A binder for this site on an actinomycete ribulose 1,5-bisphosphate carboxylase faces a mixed chemical problem. Strands, helices and proline-rich loops present nonpolar surface alongside charged side chains and backbone polar groups, and one small fold must accommodate them all.

Target: MPALIVRYEVVPEHVDDIVEAVEVAFAAANERQPEGIRWTYWQGPGDTEFGAILELADGVENPLPGIAAARGVQEAIAKAVAGEPPTPKHVTVIGSYGPGRSSAGV

Starting minibinder: NPPTTAEEILEEAKRILRELMDKMSPEEALEEFEKSEFYRYYTHALFFFLPALIRLVEERAAEQ

Predicted starting complex, target first:
């Protein structure tokens, strides 16, 4: 399963702007319910660190560009990051486990 | 050769966006870039590079 990860630091004055933008984007994603993705956003223990992973099922196009609130997160990052904007890393998910699986698994 | 790494995709995106900004306003250039076949083909990566592209646009606009 292909995935993209990002991690970045923001100036303290913009921490709340990132949190709000992410909350709005996830509300929009939860309402839109795009298929074939898993999107997770996290905030680090120091408050100023953020990161995300977007997992795409094979053959699925990234639907986030079509969700205005998801683009709003990217706009907020452009304003909030001190120094260089984050560079996403392309990774392959080789395993995952957790709540929300409806079947008995294997 | 088409770009294949995240860094190659970003650098090509920057090159295209700079060429557009030579022809139109920075804001128009970003809109036109997001309509391009290049952006559509690589949206899985380019979405997360938008902060870098937005800053490039803002830097060009500030030169005016």
């Amino acid at each position: 399963m292909p995935a993209l990860i990002v991690r970045y630091e923001v100036v303290p004055e913009h921490v709340d702007d990132i949190v709000e933008a992410v909350e709005v984007a996830f509300a929009a994603a939860n309402e839109r319910q795009p298929e074939g993705i898993r999107w997770t956003y996290w905030q680090g223990p120091g408050d100023t660190e953020f990161g995300a992973i977007l997992e795409l099922a094979d053959g699925v196009e990234n639907p986030l560009p079509g969700i205005a609130a998801a683009r709003g997160v990217q706009e907020a990052i452009a304003k909030a990051v001190a120094g260089e904007p984050p560079t996403p890393k392309h990774v392959t998910v080789i395993g995952s486990y957790g709540p929300g699986r409806s079947s008995a698994g294997v | 050769n088409p770009p294949t790494t995240a860094e190659e995709i970003l650098e090509e995106a920057k090159r295209i966006l700079r060429e557009l900004m030579d022809k139109m306003s920075p804001e128009e250039a970003l809109e036109e870039f997001e309509k391009s076949e290049f952006y559509r083909y690589y949206t899985h990566a380019l979405f997360f590079f938008l902060p870098a592209l937005i800053r490039l646009v803002e830097e060009r606009a500030a030169e005016q």

The 64-residue binder meets the site mainly through its third helix. Every edit is to the binder, and each mutant is compared with the incumbent, the best design so far. All structures here are predictions, and every binding outcome is inferred from them without measurement.

## Positions 30 and 51

Changing leucine 30 to phenylalanine and proline 51 to glutamate gives a mutant that ranks far lower. Leu30, in helix 2, only grazes target Arg71, whereas Pro51, in helix 3, rests against target Gln74, Ile77 and Ala78. Burying a carboxylate there is plausibly costly, but the mutant has no reliable pose and neither edit is isolated.

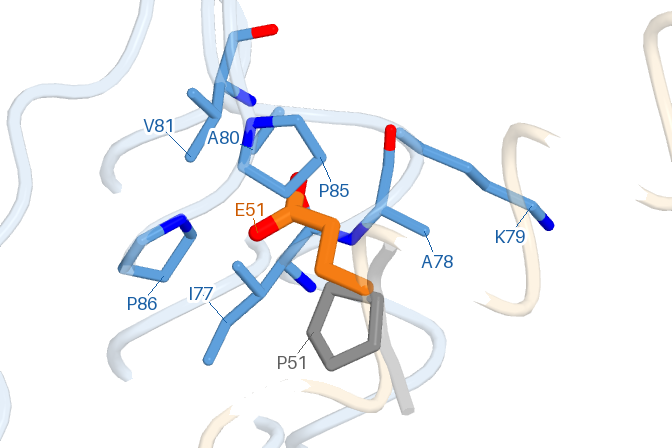
Proline 51 (gray) to glutamate (orange), laid onto the earlier pose, with target Ile77, Ala78 and Pro85 in blue. Only one of the repeated predictions is pictured each time, with dashes for its possible hydrogen bonds; the text goes by what most predictions agree on, which may be fewer bonds.

## Positions 6 and 49

With alanine 6 to proline and phenylalanine 49 to leucine, predicted binding is stronger. In helix 1, Ala6 scarcely reaches target Pro88, while Pro6 lies against both it and target His90. Leu49 preserves helix 3's contacts with target Thr87 and Pro88, although binder Arg55 stops packing against target Ala78. The added helix 1 surface may explain the gain. Both edits are carried forward.

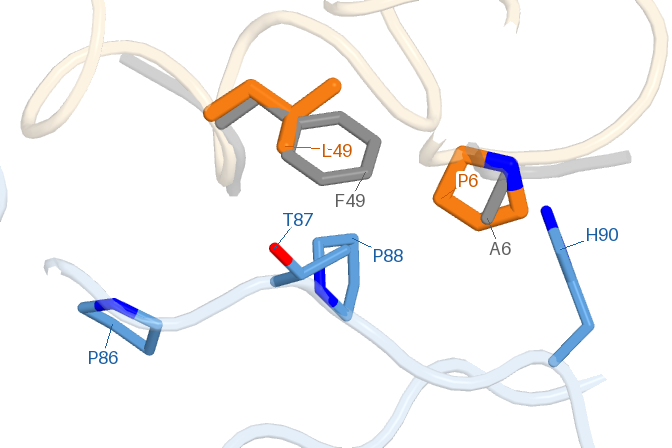
Phenylalanine 49 to leucine and alanine 6 to proline, beside target Thr87, Pro88 and His90.

## Positions 49 and 55

The mutant carrying leucine 49 to valine and arginine 55 to glutamate ranks far lower and cannot be placed with confidence. The incumbent's Arg55, late in helix 3, hydrogen-bonds to the backbone of target Ala78, Val81 and Gly83. Glutamate cannot donate such bonds, and valine may fall short of target Thr87 and Pro88, so either edit could contribute.

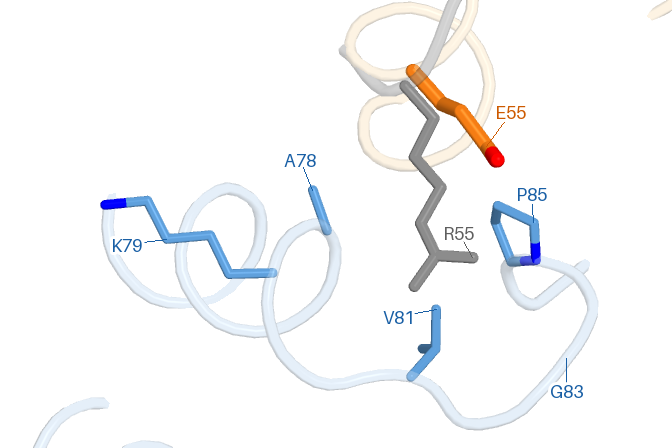
Arginine 55 to glutamate, near target Ala78, Val81 and Gly83.

## Positions 45 and 55

Alanine 45 to lysine, together with arginine 55 to tyrosine, makes predicted binding much weaker. Lys45 exchanges a marginal contact with target Pro88 for no lasting partner. Tyr55 still meets target Pro85 but forfeits the backbone hydrogen bonds. Binder Pro6 and Leu49 also lose contacts, and binder Leu50 moves from target Gln74 to Arg71, suggesting a wider disturbance.

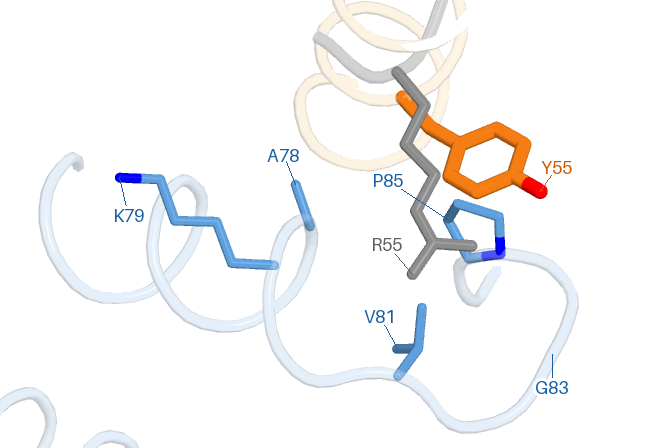
Arginine 55 to tyrosine, with target Ala78, Val81, Gly83 and Pro85.

## Position 44

Changing histidine 44 to phenylalanine yields a mutant that ranks higher and becomes the incumbent. Before the edit, this helix 3 residue only brushes target Leu4, Asn62 and His90. Phe44 settles against the target's strand residues Pro2, Ala3, Leu4, Leu54 and Leu56, a nonpolar patch that probably suits phenyl better than polar imidazole. Binder Arg55 regains packing with target Ala78, while binder Thr43 loosens from target Pro65.

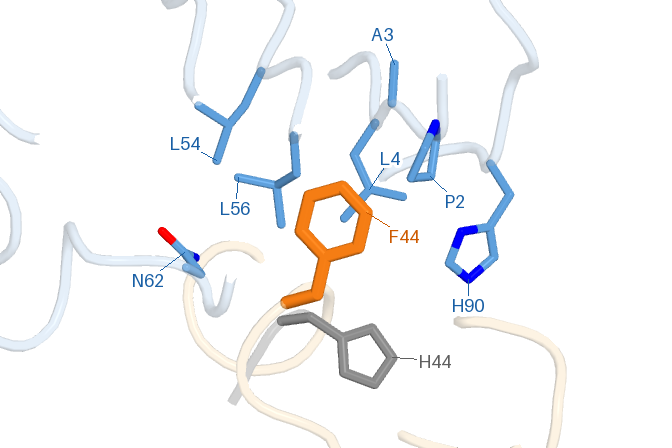
Histidine 44 to phenylalanine, among target Pro2, Ala3, Leu4, Leu54 and Leu56.

## Positions 44 and 48

After phenylalanine 44 to alanine and phenylalanine 48 to tyrosine, predicted binding is far weaker. Ala44 hardly reaches the strand patch. Tyr48, a helical turn away, keeps target Leu4, Leu54 and Pro88, adds target Val6 and hydrogen-bonds to target Trp39. The lost ring at 44 is a likely cost, though burying the new hydroxyl may be another.

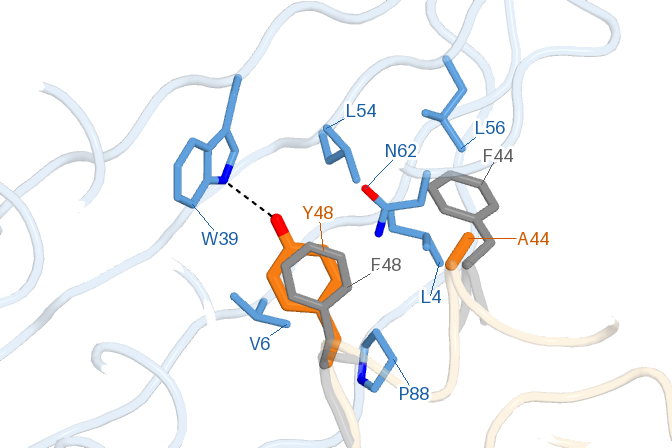
Phenylalanine 48 to tyrosine and phenylalanine 44 to alanine, with target Leu4, Trp39 and Leu54.

## Position 45

The alanine 45 to glycine mutant ranks lower. Both residues merely skim target Leu4 and Pro88, and binder Pro51 even gains contact with target Pro85, so the contacts do not explain the decline. Glycine's flexibility may destabilize helix 3.

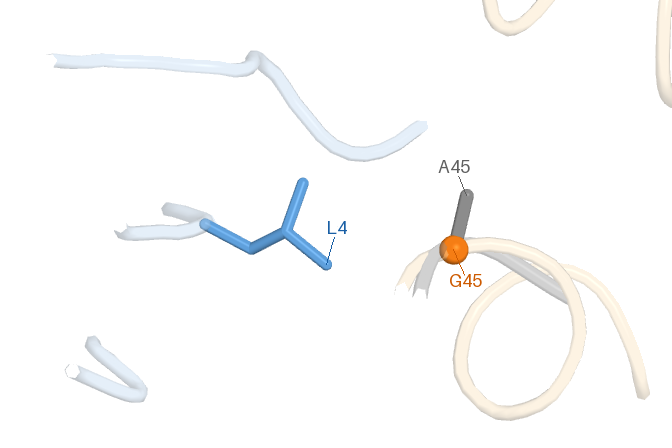
Alanine 45 to glycine, near target Leu4.

## Positions 6 and 50

Proline 6 to glutamine and leucine 50 to glutamine leave predicted binding much weaker. Gln6 keeps target His90 and hydrogen-bonds to it, but gives up target Pro88. In helix 3, Gln50 touches target Gln74 as leucine does. Stripping water from these amides may cost more than the new bond repays.

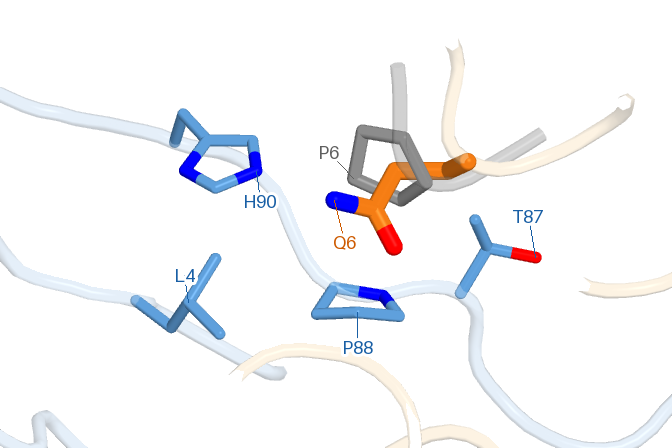
Proline 6 to glutamine, beside target Pro88 and His90.

## Positions 34 and 48

Combining glutamate 34 to tryptophan with phenylalanine 48 to methionine produces a mutant that ranks far lower. Glu34, in helix 2, forms a salt bridge with target Arg71, against which tryptophan only leans. Met48 retains phenylalanine's partners and adds target Val6. The lost charge pair is the likelier cause, though the edits are not separated.

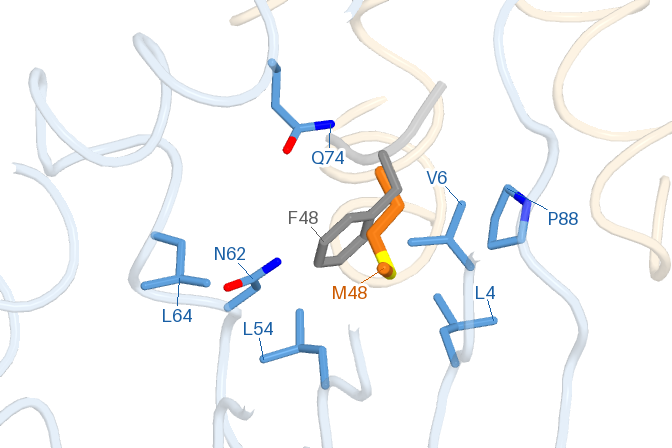
Phenylalanine 48 to methionine, with target Leu4, Val6, Leu54 and Pro88.

## Position 44 again

With phenylalanine 44 to glutamine, predicted binding is weaker. Gln44 holds target Leu4 and Leu56 but releases Pro2, Ala3 and Leu54, and binder Pro6 slips off target Pro88. As with histidine, a polar side chain appears to cover this hydrocarbon patch poorly.

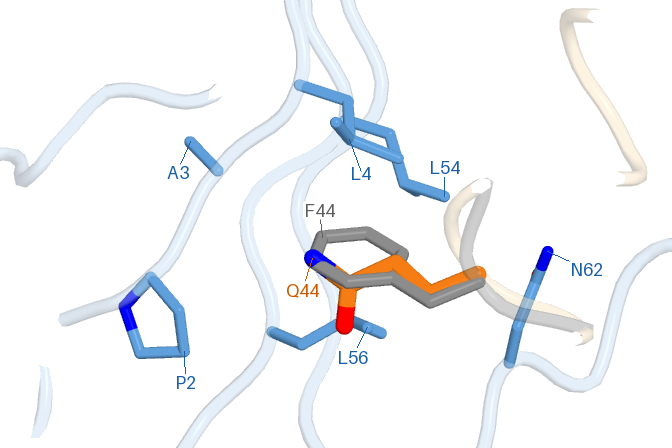
Phenylalanine 44 to glutamine, with target Pro2, Ala3, Leu4, Leu54 and Leu56.

## Positions 43 and 48

The mutant with threonine 43 to serine and phenylalanine 48 to leucine ranks higher, and both edits pass to the incumbent. Thr43 makes only glancing contact with target Asn62 and Pro65, whereas Ser43 forms a backbone hydrogen bond with Asn62. Leu48 keeps target Leu4, Leu54 and Pro88 and adds a backbone hydrogen bond with target Gln74. Binder Arg40 now meets target Glu61, while binder Arg55 loses its packing against target Ala78. Smaller side chains may let helix 3 sit closer, but the credit belongs to the pair.

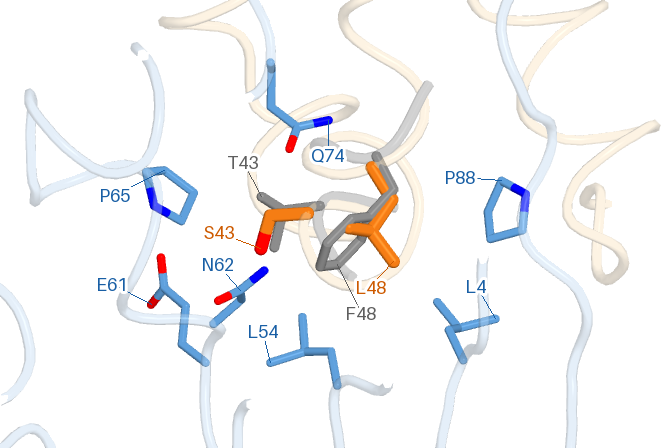
Phenylalanine 48 to leucine and threonine 43 to serine, with target Leu4, Asn62, Gln74 and Pro88.

## Position 55

Made alone, arginine 55 to tyrosine gives weaker predicted binding. The ring maintains contact with target Pro85, but the bonds to the backbone of target Ala78, Val81 and Gly83 disappear. Binder Leu48 also loses its bond to target Gln74, and binder Ala52 leaves target Pro85. Arginine seems to anchor this end of the helix.

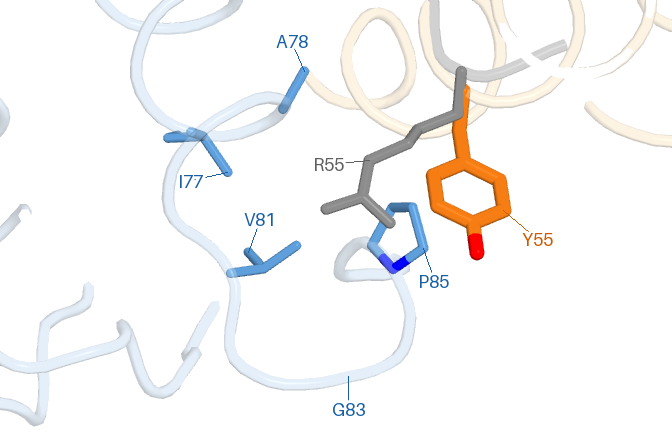
Arginine 55 to tyrosine, near target Ile77, Ala78, Val81, Gly83 and Pro85.

## Positions 7 and 39

Glutamate 7 to leucine plus tyrosine 39 to arginine ranks far lower, with no dependable pose. In the incumbent, Glu7 of helix 1 lies against target Thr87, and Tyr39 of helix 3 against target Pro65. Aromatic rings pair well with proline, which may account for part of the loss, but the cause remains unresolved.

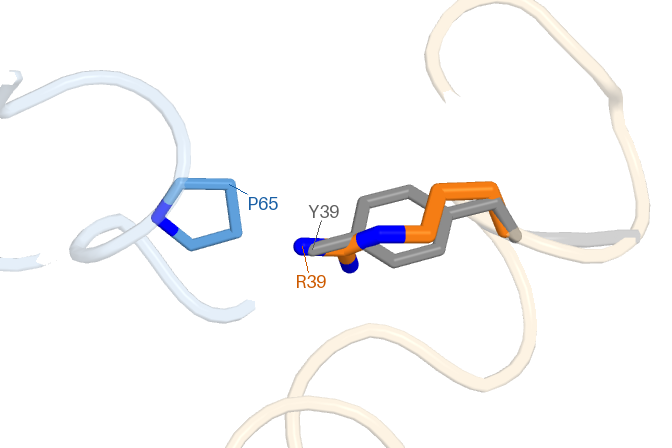
Tyrosine 39 to arginine, laid onto the earlier pose beside target Pro65.

## Position 55 again

Changing arginine 55 to lysine leaves predicted binding about the same, and the incumbent stays. Lys55 retains target Pro85 and the backbone bond to target Ala78, though not those to Val81 and Gly83. A flexible, positive donor at the end of the target helix may suffice without arginine's full network.

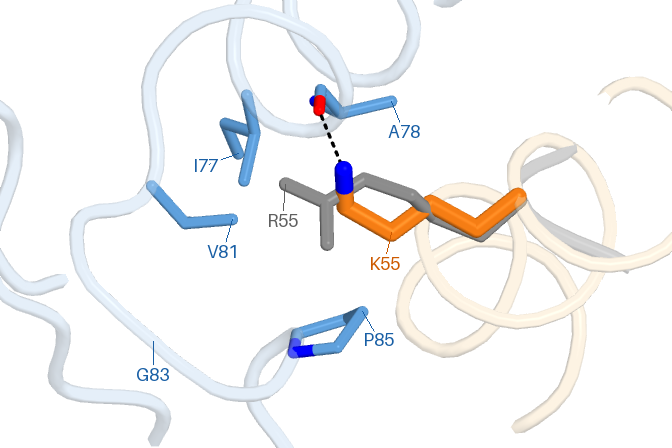
Arginine 55 to lysine, with target Ala78, Val81, Gly83 and Pro85.

## Positions 44 and 52

With phenylalanine 44 to methionine and alanine 52 to serine, the mutant ranks roughly level and is not carried forward. Met44 covers target Ala3, Leu4, Leu54 and Leu56, missing Pro2. Ser52 only fringes target Pro85 and Pro86, while binder Pro51 takes up contact with Pro85. A large nonpolar chain can apparently stand in for the ring at 44.

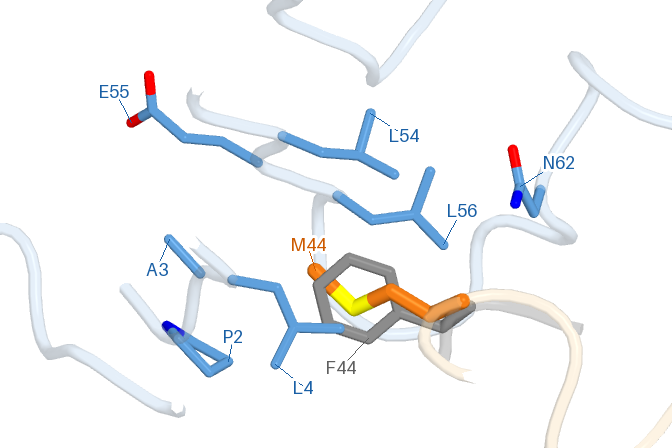
Phenylalanine 44 to methionine, among target Ala3, Leu4, Leu54 and Leu56.

## Positions 10 and 47

Leucine 10 to asparagine and phenylalanine 47 to glutamate make predicted binding far weaker, and the pose becomes uncertain. Leu10, in helix 1, is peripheral to target Thr87. Phe47, central in helix 3, nestles among target Leu64, Pro65, Ala70, Arg71 and Gln74, with a backbone hydrogen bond to Gln74. A charge in that largely nonpolar setting is probably costly, though Asn10 could also unsettle the binder's fold.

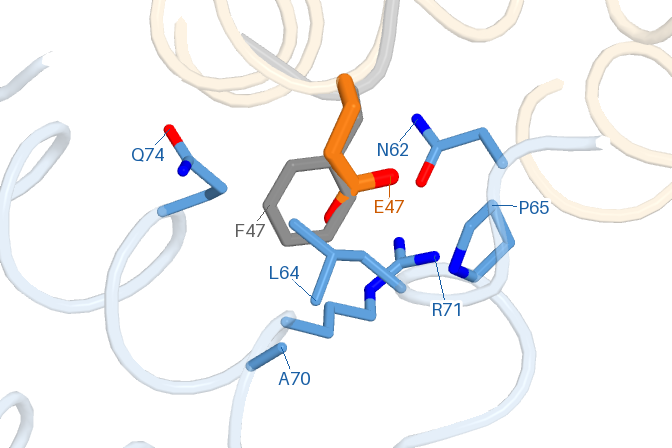
Phenylalanine 47 to glutamate, with target Leu64, Pro65, Ala70, Arg71 and Gln74.

## The design and its site

The best design ranks far higher than the start. It carries alanine 6 to proline, threonine 43 to serine, histidine 44 to phenylalanine, phenylalanine 48 to leucine and phenylalanine 49 to leucine.

Final sequence: NPPTTPEEILEEAKRILRELMDKMSPEEALEEFEKSEFYRYYSFALFLLLPALIRLVEERAAEQ

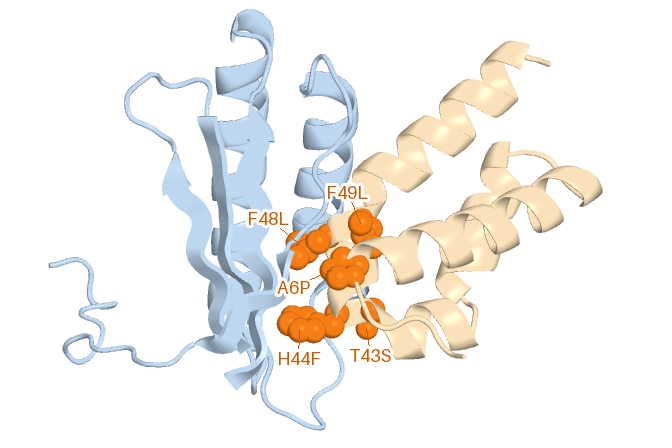
The final complex, with the target pale blue, the binder pale orange and side chains that differ from the start as orange spheres.

The predictions favor a binder with a nonpolar face along helix 3. The clearest preference is for a large hydrophobic residue at 44, phenylalanine or perhaps methionine, over the target's strand leucines. Paired edits support, less directly, Phe47 and Pro51 against the target helices, leucines at 48 to 50, serine at 43, Tyr39 on target Pro65, and Pro6 beside target Pro88 and His90.

Around this face, the predictions favor matched polar groups: arginine or lysine at 55 to donate to the target backbone, and probably glutamate at 34 opposite target Arg71. They disfavor glycine at 45, small or polar residues at 44, tyrosine at 55 and, judging from paired edits, carboxylates at 47, 51 or 55.